# Nanobody edits against an Exiguobacterium pentapeptide repeat protein

The target was a pentapeptide repeat-containing protein from an unclassified Exiguobacterium.

Target sequence: MVSSSREFDQCKTTGSSFESCTFGGVTVRGGDWSFVNLRHAPLRKMDWSDVRLVEADLYGADLKESRWTNAALTRAVLQHADCTAADFIGADMDGVDFTDVTLKKTKLDVMQAVQVARSLGAIVE

Starting nanobody, numbered sequentially along the chain: QVKLEESGGGLVQAGGSLRLSCAASGSTSSIYFMGWFRQAPGKEREFVADINISDDDTYYADSVKGRFTIYRDNYKNTVYLQMNSLKPEDTAVYYCNAFSRPSSKEYWGQGTQVTVSS

Computed backbone of the complex, before any changes:
Amino acid sequence: MVSSSREFDQCKTTGSSFESCTFGGVTVRGGDWSFVNLRHAPLRKMDWSDVRLVEADLYGADLKESRWTNAALTRAVLQHADCTAADFIGADMDGVDFTDVTLKKTKLDVMQAVQVARSLGAIVE
Amino acid sequence: QVKLEESGGGLVQAGGSLRLSCAASGSTSSIYFMGWFRQAPGKEREFVADINISDDDTYYADSVKGRFTIYRDNYKNTVYLQMNSLKPEDTAVYYCNAFSRPSSKEYWGQGTQVTVSS
Repeated sequence: MVSSSREFDQCKTTGSSFESCTFGGVTVRGGDWSFVNLRHAPLRKMDWSDVRLVEADLYGADLKESRWTNAALTRAVLQHADCTAADFIGADMDGVDFTDVTLKKTKLDVMQAVQVARSLGAIVE
Repeated sequence: QVKLEESGGGLVQAGGSLRLSCAASGSTSSIYFMGWFRQAPGKEREFVADINISDDDTYYADSVKGRFTIYRDNYKNTVYLQMNSLKPEDTAVYYCNAFSRPSSKEYWGQGTQVTVSS
């Protein structure tokens, strides 16, 4: 179980991989992970529900099958992330740019779907 | 606005080496990461390596680990990709990119061709 960004940052800086931190299938028990650097992180199947990640950097991260329900992802960076089969229902994703994000089978709510369309240049009224 | 200019591509025999350069100009103080992607014919563009401008933290795609090294020159706003033990599979157009904050904008160079002959 990962309960703080400090524990995660230590694993990233002490190794060439995240394997020693054992993130797959782990539930994050809340907390404030705002501004955390998770660039390229292997977050497949993790549960980040209800976690605060305002302006977190998830560039190029593996988010396949992960859960982000009701998370605060305001202005988070998701470019090049693989969100295949991830669940974002209820997450606050205001300010997120969905350009180059993989959204295959991704669960989005209506407001997030509008943001995706706008990221691709659509005008949504 | 950031402009990126790549150089150093070319033709090399398998097992050889090349060094790519990418010079950044314009609003360079906003750059957070610089890096390289590549695109082989008929394939999607893929990540190669990047470097954090503030602390030199680096990350590599598995396919290039141990063979490629990314590093930078603080005084010239230039990032280098040293490519050793080149394989025909490394043949691609290599694109420099930069990521800026707080704008979260991504900038791309025009690309430089690397061709590795067997």

All structures and outcomes were computed, so each comparison reflects a prediction about the interface and not a laboratory measurement.

## CDR contacts with target R39, H40 and Y59

In step 1, the binder edits Y32R+Y59R ranked worse than the starting design, which remained the parent sequence. In CDR1, Y32 had only grazed target N37 and D57, and R32 found no stable partner. In CDR2, binder Y59 had rested against target H40, whereas R59 hydrogen-bonded to the side chain and backbone of target N37 and lay against N37 and R39.

The binder also shifted. Its F37 moved from target H80 to target Y59, and the hydrogen bonds from binder D50 to target H40 and from binder N97 to target Y59 disappeared. These losses may have outweighed the new contacts.

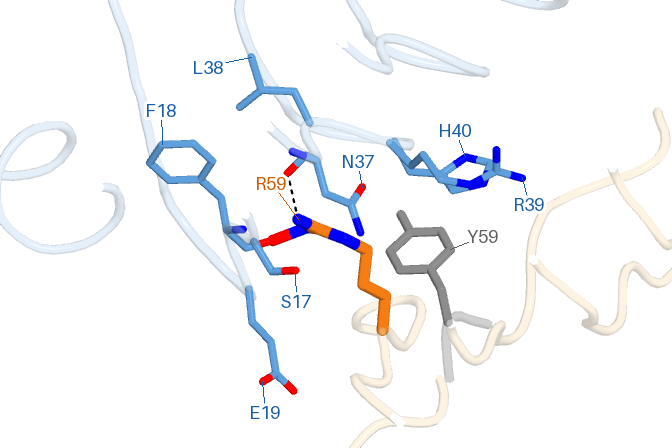
Binder edit Y59R, with the old side chain in gray, the new one in orange and target residues, including N37, R39 and H40, in blue. Only one of the repeated predictions is pictured each time, with dashes for its possible hydrogen bonds; the text goes by what most predictions agree on, which may be fewer bonds.

Step 2 introduced S104L+E106H in CDR3 and ranked far lower than the parent sequence. The backbone of binder S104 had hydrogen-bonded to target Q79, while binder E106 had packed against target Y59 and H80 and hydrogen-bonded to them. The variant could not be placed reliably, so its contacts were unknown. Although E106 sat near the like charge of target D100, its carboxylate may have been worth keeping as a hydrogen-bond acceptor. The bulk of leucine could also have been responsible.

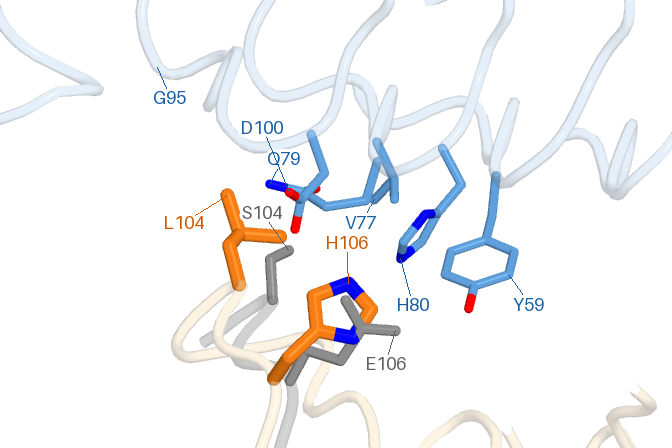
Binder edits S104L+E106H beside target Y59, Q79, H80 and D100.

D57M+F99E, in step 3, was predicted to bind more tightly and became the parent sequence. In CDR3, F99 had lain against target Y59 and V77. E99 gave up the valine, stayed against the tyrosine and formed a salt bridge with target R39. In CDR2, binder D57 had lacked a lasting contact, and M57 only brushed target N37.

Binder Y59 also gained a hydrogen bond to target N37 and packing against R39, although binder R101 now lay near that arginine's positive charge. The new salt bridge offered the simplest explanation for the gain, but neither edit was tested alone.

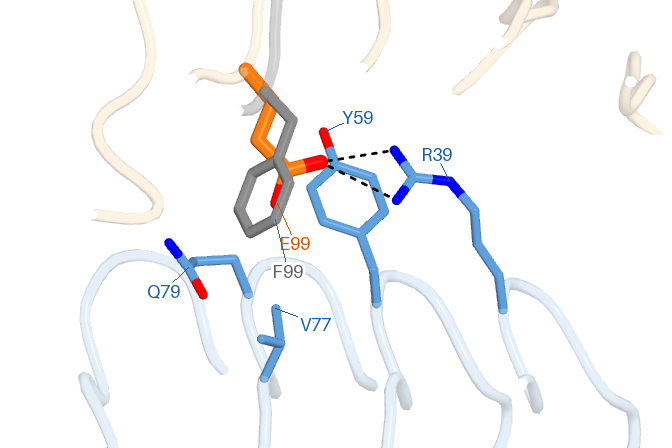
Binder edit F99E among target R39, Y59, V77 and Q79.

## The CDR1 periphery and the surface facing target R39

Step 4, T28I+N52D, ranked lower than the new parent sequence. Neither binder position 28 in CDR1 nor position 52 in CDR2 held a persistent target contact before or after the change. The contacts therefore did not explain the result.

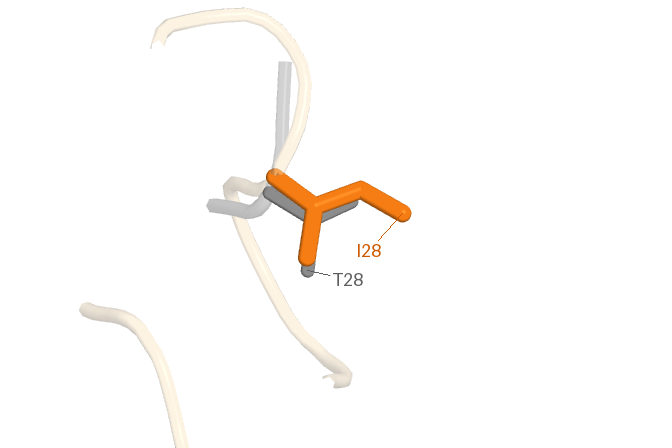
Binder edit T28I, with no target residue near enough to be drawn.

The step 5 variant, F33Q+Y59F+R101Y, was expected to be a much weaker binder. In the parent sequence, F33 packed against target R39, binder Y59 hydrogen-bonded to target N37 while covering R39 and H40, and binder R101 formed a salt bridge with target D57. The edits removed an aromatic ring from CDR1, a hydroxyl from CDR2 and a positive charge from CDR3. Any of these losses could have mattered, and the modelled complex was too uncertain to show new contacts.

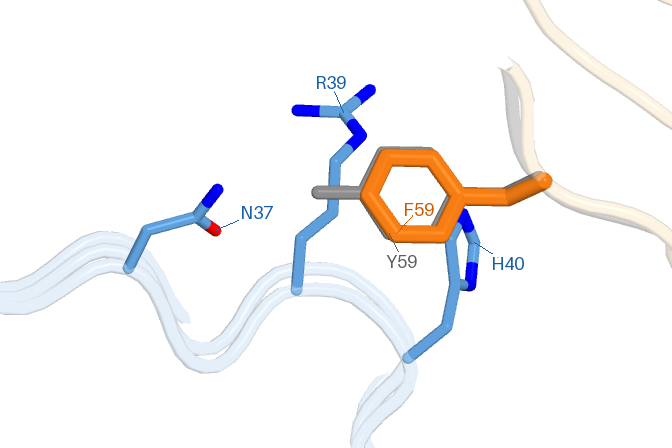
Binder edit Y59F near target N37, R39 and H40, with the variant overlaid on the pose of the parent sequence.

In step 6, T28I+E99F was predicted to be harmful. Restoring binder F99 recovered packing against target V77 but removed that position's salt bridge with target R39. Binder R101 moved away from R39 and traded its salt bridge with target D57 for a hydrogen bond to the backbone of target E55. Charge pairing thus appeared more useful than the added packing in this background. Binder I28 again made no stable contact, although an indirect effect could not be excluded.

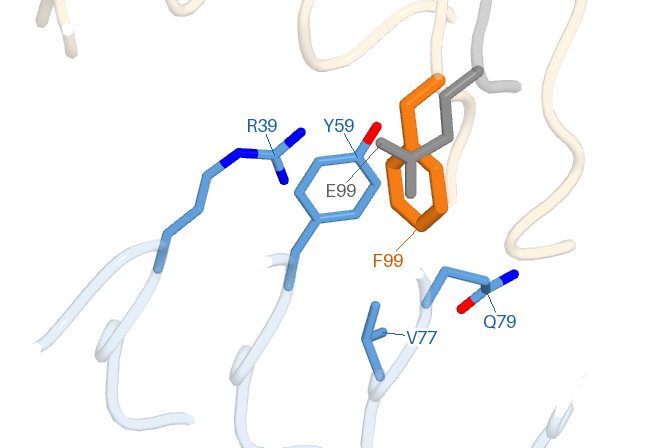
Binder edit E99F beside target R39, Y59, V77 and Q79.

## The CDR1 aromatics and neighboring CDR2 positions

Y32R+F33L+D50E ranked far worse in step 7. Binder Y32 had made only glancing contact with target R39 and D57, and F33 had lain against R39. In CDR2, D50 had formed a salt bridge with target R39 and a hydrogen bond to target H40. No dependable binding geometry emerged for the variant. Glutamate kept the charge but added length, which may have spoiled the fit, while R32 may have been repelled by target R39. The loss of the F33 ring was another possible cause.

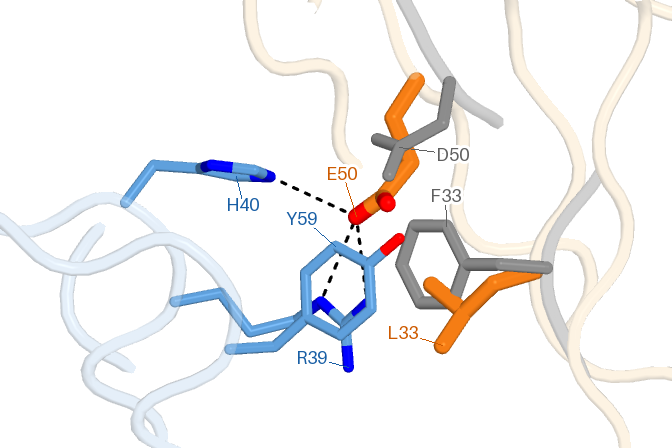
Binder edits F33L+D50E with target R39, H40 and Y59.

Step 8 combined Y32W+F33R+S104G and was predicted to bind much more weakly. The binder's placement was again unresolved, leaving only the old contacts to interpret. An aromatic face such as that of binder F33 suits the flat, charged end of target R39, whereas another arginine would tend to repel it. Tryptophan also enlarged the lightly engaged binder position 32, and glycine may have loosened the CDR3 backbone that bonded to target Q79.

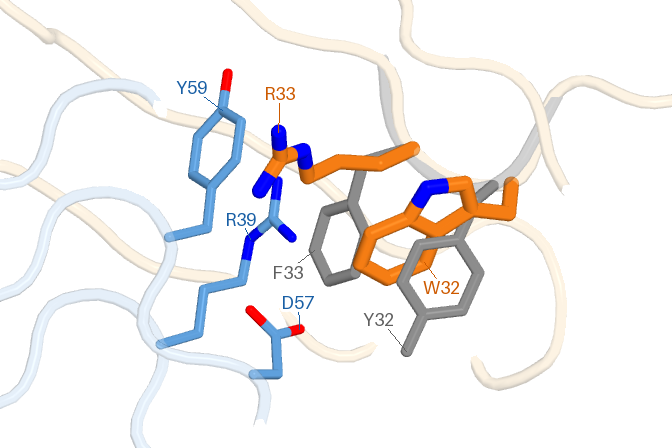
Binder edits Y32W+F33R near target R39, D57 and Y59, superimposed on the pose of the parent sequence.

Step 9, N52D+I53W+E99F, ranked higher and was carried forward as the parent sequence. Binder N52 had been unengaged, but D52 formed a salt bridge with target R39. Binder position 99 lost its own bridge to R39 and, as phenylalanine, packed against target Y59, V77 and Q79. W53, like the isoleucine before it, had no lasting target contact. Binder R101 lost its salt bridge with target D57, while binder Y32 now packed against that aspartate and hydrogen-bonded to it. Binder F33 also reached target Y59.

N52D and E99F had each appeared in a lower-ranking variant, in steps 4 and 6. Together they may have divided the work, with D52 taking over the charge pairing and freeing position 99 for a ring. This remained an inference, because both earlier variants carried T28I and this one carried I53W.

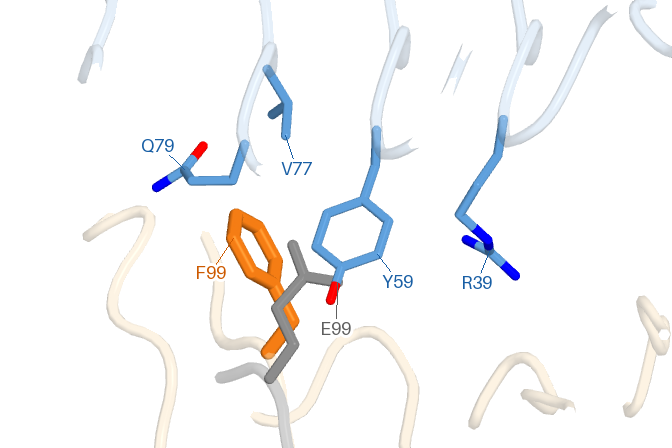
Binder edit E99F, shown with target R39, Y59, V77 and Q79.

With D52Y+M57S+S103R, step 10 ranked far below the updated parent sequence. Binder D52 had paired with target R39, M57 had just grazed that residue, and S103 in CDR3 had lacked a stable partner. The prediction did not settle on a trustworthy arrangement. Removing the D52 charge without supplying another acid was a plausible cause, although the bulky tyrosine or the other edits may have contributed.

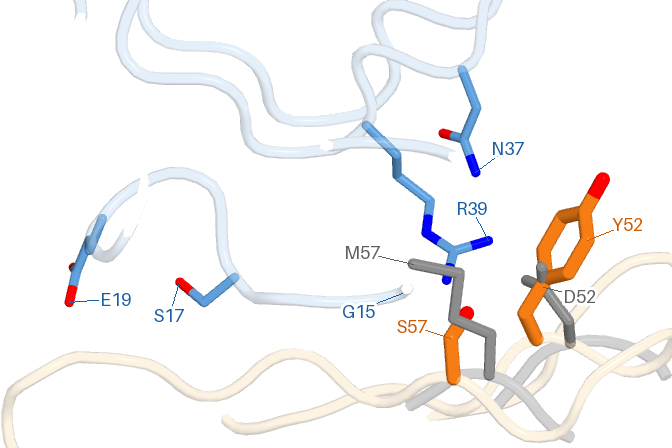
Binder edits D52Y+M57S near target S17, E19, N37 and R39.

## Packing and hydrogen bonds at target N37, R39 and Y59

In step 11, F33E+Y59F was predicted to be very harmful. Binder F33 had spanned target R39 and Y59, and binder Y59 had hydrogen-bonded to target N37 while resting on R39 and H40. New contacts could not be assigned with confidence. An extra acid near R39 apparently did not compensate for losing the ring at position 33 together with the hydroxyl at position 59.

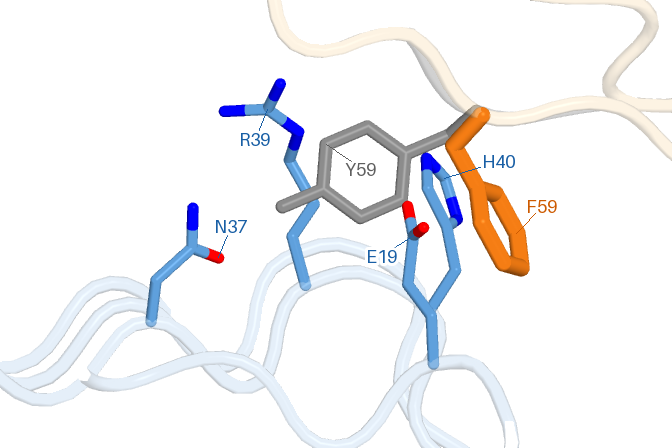
Binder edit Y59F beside target E19, N37, R39 and H40, with the variant placed in the pose of the parent sequence.

F33L+N97H, in step 12, ranked much lower. Binder L33 still touched target R39 and Y59. In CDR3, H97 kept the hydrogen bond that N97 had made to target Y59 and added packing against it. Further packing appeared elsewhere, but binder F37 lost contact with target Y59, binder E106 lost its hydrogen bond to that tyrosine, and binder Y59 lost its hydrogen bond to target N37. The edited residues thus kept their partners, yet their different shapes may have disturbed the surrounding network.

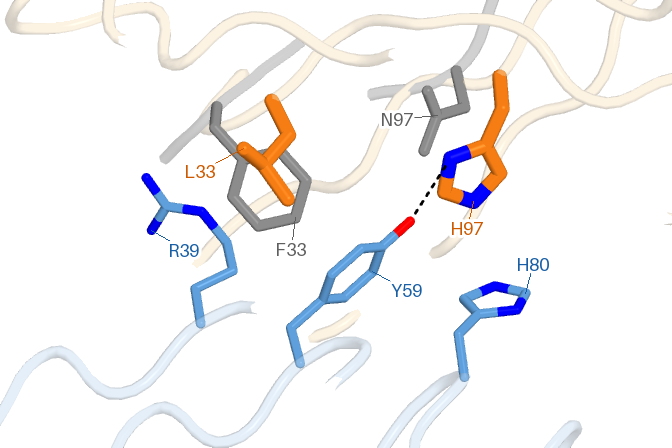
Binder edits F33L+N97H among target R39, Y59 and H80.

Step 13 made D50N+Y59S+F99H, giving a variant expected to be a far weaker binder. Asparagine lacked the charge with which binder D50 had paired with target R39. Serine was probably too short to reach target N37, R39 and H40 as binder Y59 had. Histidine offered a smaller, more polar ring where F99 had covered target Y59, V77 and Q79. The complex was not reliably modelled, and these effects could not be separated.

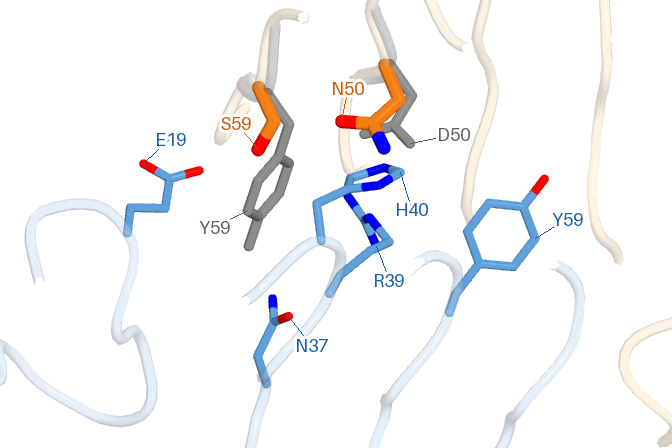
Binder edits D50N+Y59S near target N37, R39, H40 and Y59, overlaid on the pose of the parent sequence.

At step 14, F33M+Y59F+R101F ranked far worse. Flexible methionine replaced the binder ring lying against target R39 and Y59. The phenylalanines could not supply the side-chain hydrogen bonds that binder Y59 had made to target N37 and binder R101 to the backbone of target E55. These losses may have accounted for the drop, but the variant's position on the target was too uncertain to confirm this.

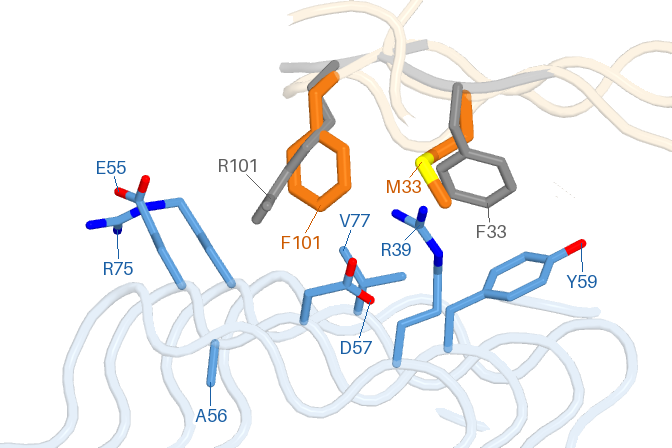
Binder edits F33M+R101F with target R39, E55, D57, Y59 and V77, superimposed on the pose of the parent sequence.

## The CDR2 edge of the interface

Step 15, D52G+M57D, ranked about level with the parent sequence, which was retained. Binder G52 only brushed target R39, so the D52 salt bridge was gone, and binder F37 no longer lay against target Y59. Binder position 57, however, went from grazing R39 to forming a salt bridge with target K12. The new charge pair may have offset the lost one, a compensation that serine could not have provided in step 10.

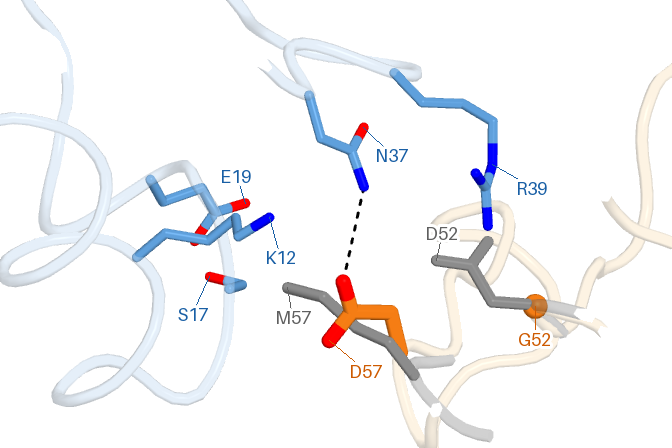
Binder edits D52G+M57D near target K12, S17, E19, N37 and R39.

## The whole interface

The best design came from step 9 and carried N52D+I53W+D57M relative to the start, with position 99 back at phenylalanine. It ranked far better than the starting nanobody, and its interface was predicted with moderate confidence.

Final sequence: QVKLEESGGGLVQAGGSLRLSCAASGSTSSIYFMGWFRQAPGKEREFVADIDWSDDMTYYADSVKGRFTIYRDNYKNTVYLQMNSLKPEDTAVYYCNAFSRPSSKEYWGQGTQVTVSS

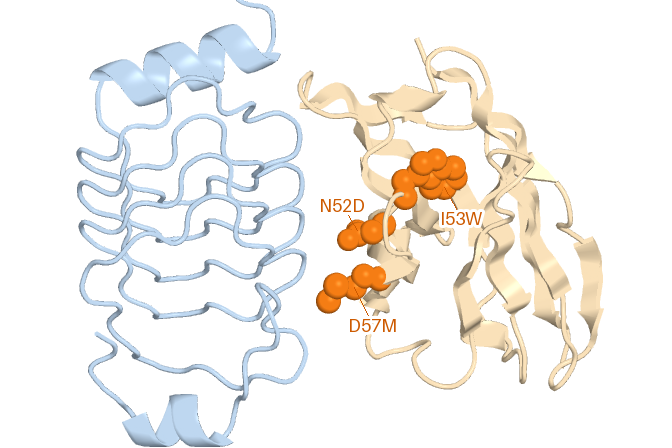
The whole final complex, with the target in pale blue, the binder in pale orange and the side chains that differ from the start as orange spheres.

The predictions favored a binder that surrounded target R39 with acids and aromatic rings. Binder D50 and D52 supplied the charge, while binder F33 and Y59 supplied the packing. The acid accompanying D50 appeared movable: it reached R39 from position 99 or 52 depending on the background, and a variant with an acid at position 57 pairing with target K12 ranked about as well as the best design.

Around target Y59 and H80, the favored design used aromatic packing from binder F33, F99 and the framework residues F37 and W108, with hydrogen bonds from the polar N97 and acidic E106. Framework F47 covered target H40. The binder's tyrosines Y32 and Y59 hydrogen-bonded to target D57 and N37, respectively, and its R101 and S104 backbone engaged target E55 and Q79.

The predictions disfavored every variant that replaced binder Y32, F33, D50, Y59, N97, R101, S104 or E106. Because those edits always came in combinations, no single residue was shown to be essential. The changes to avoid, on this evidence, were adding positive charge near target R39, stripping the rings or acids around it, and gaining packing at the expense of established hydrogen bonds.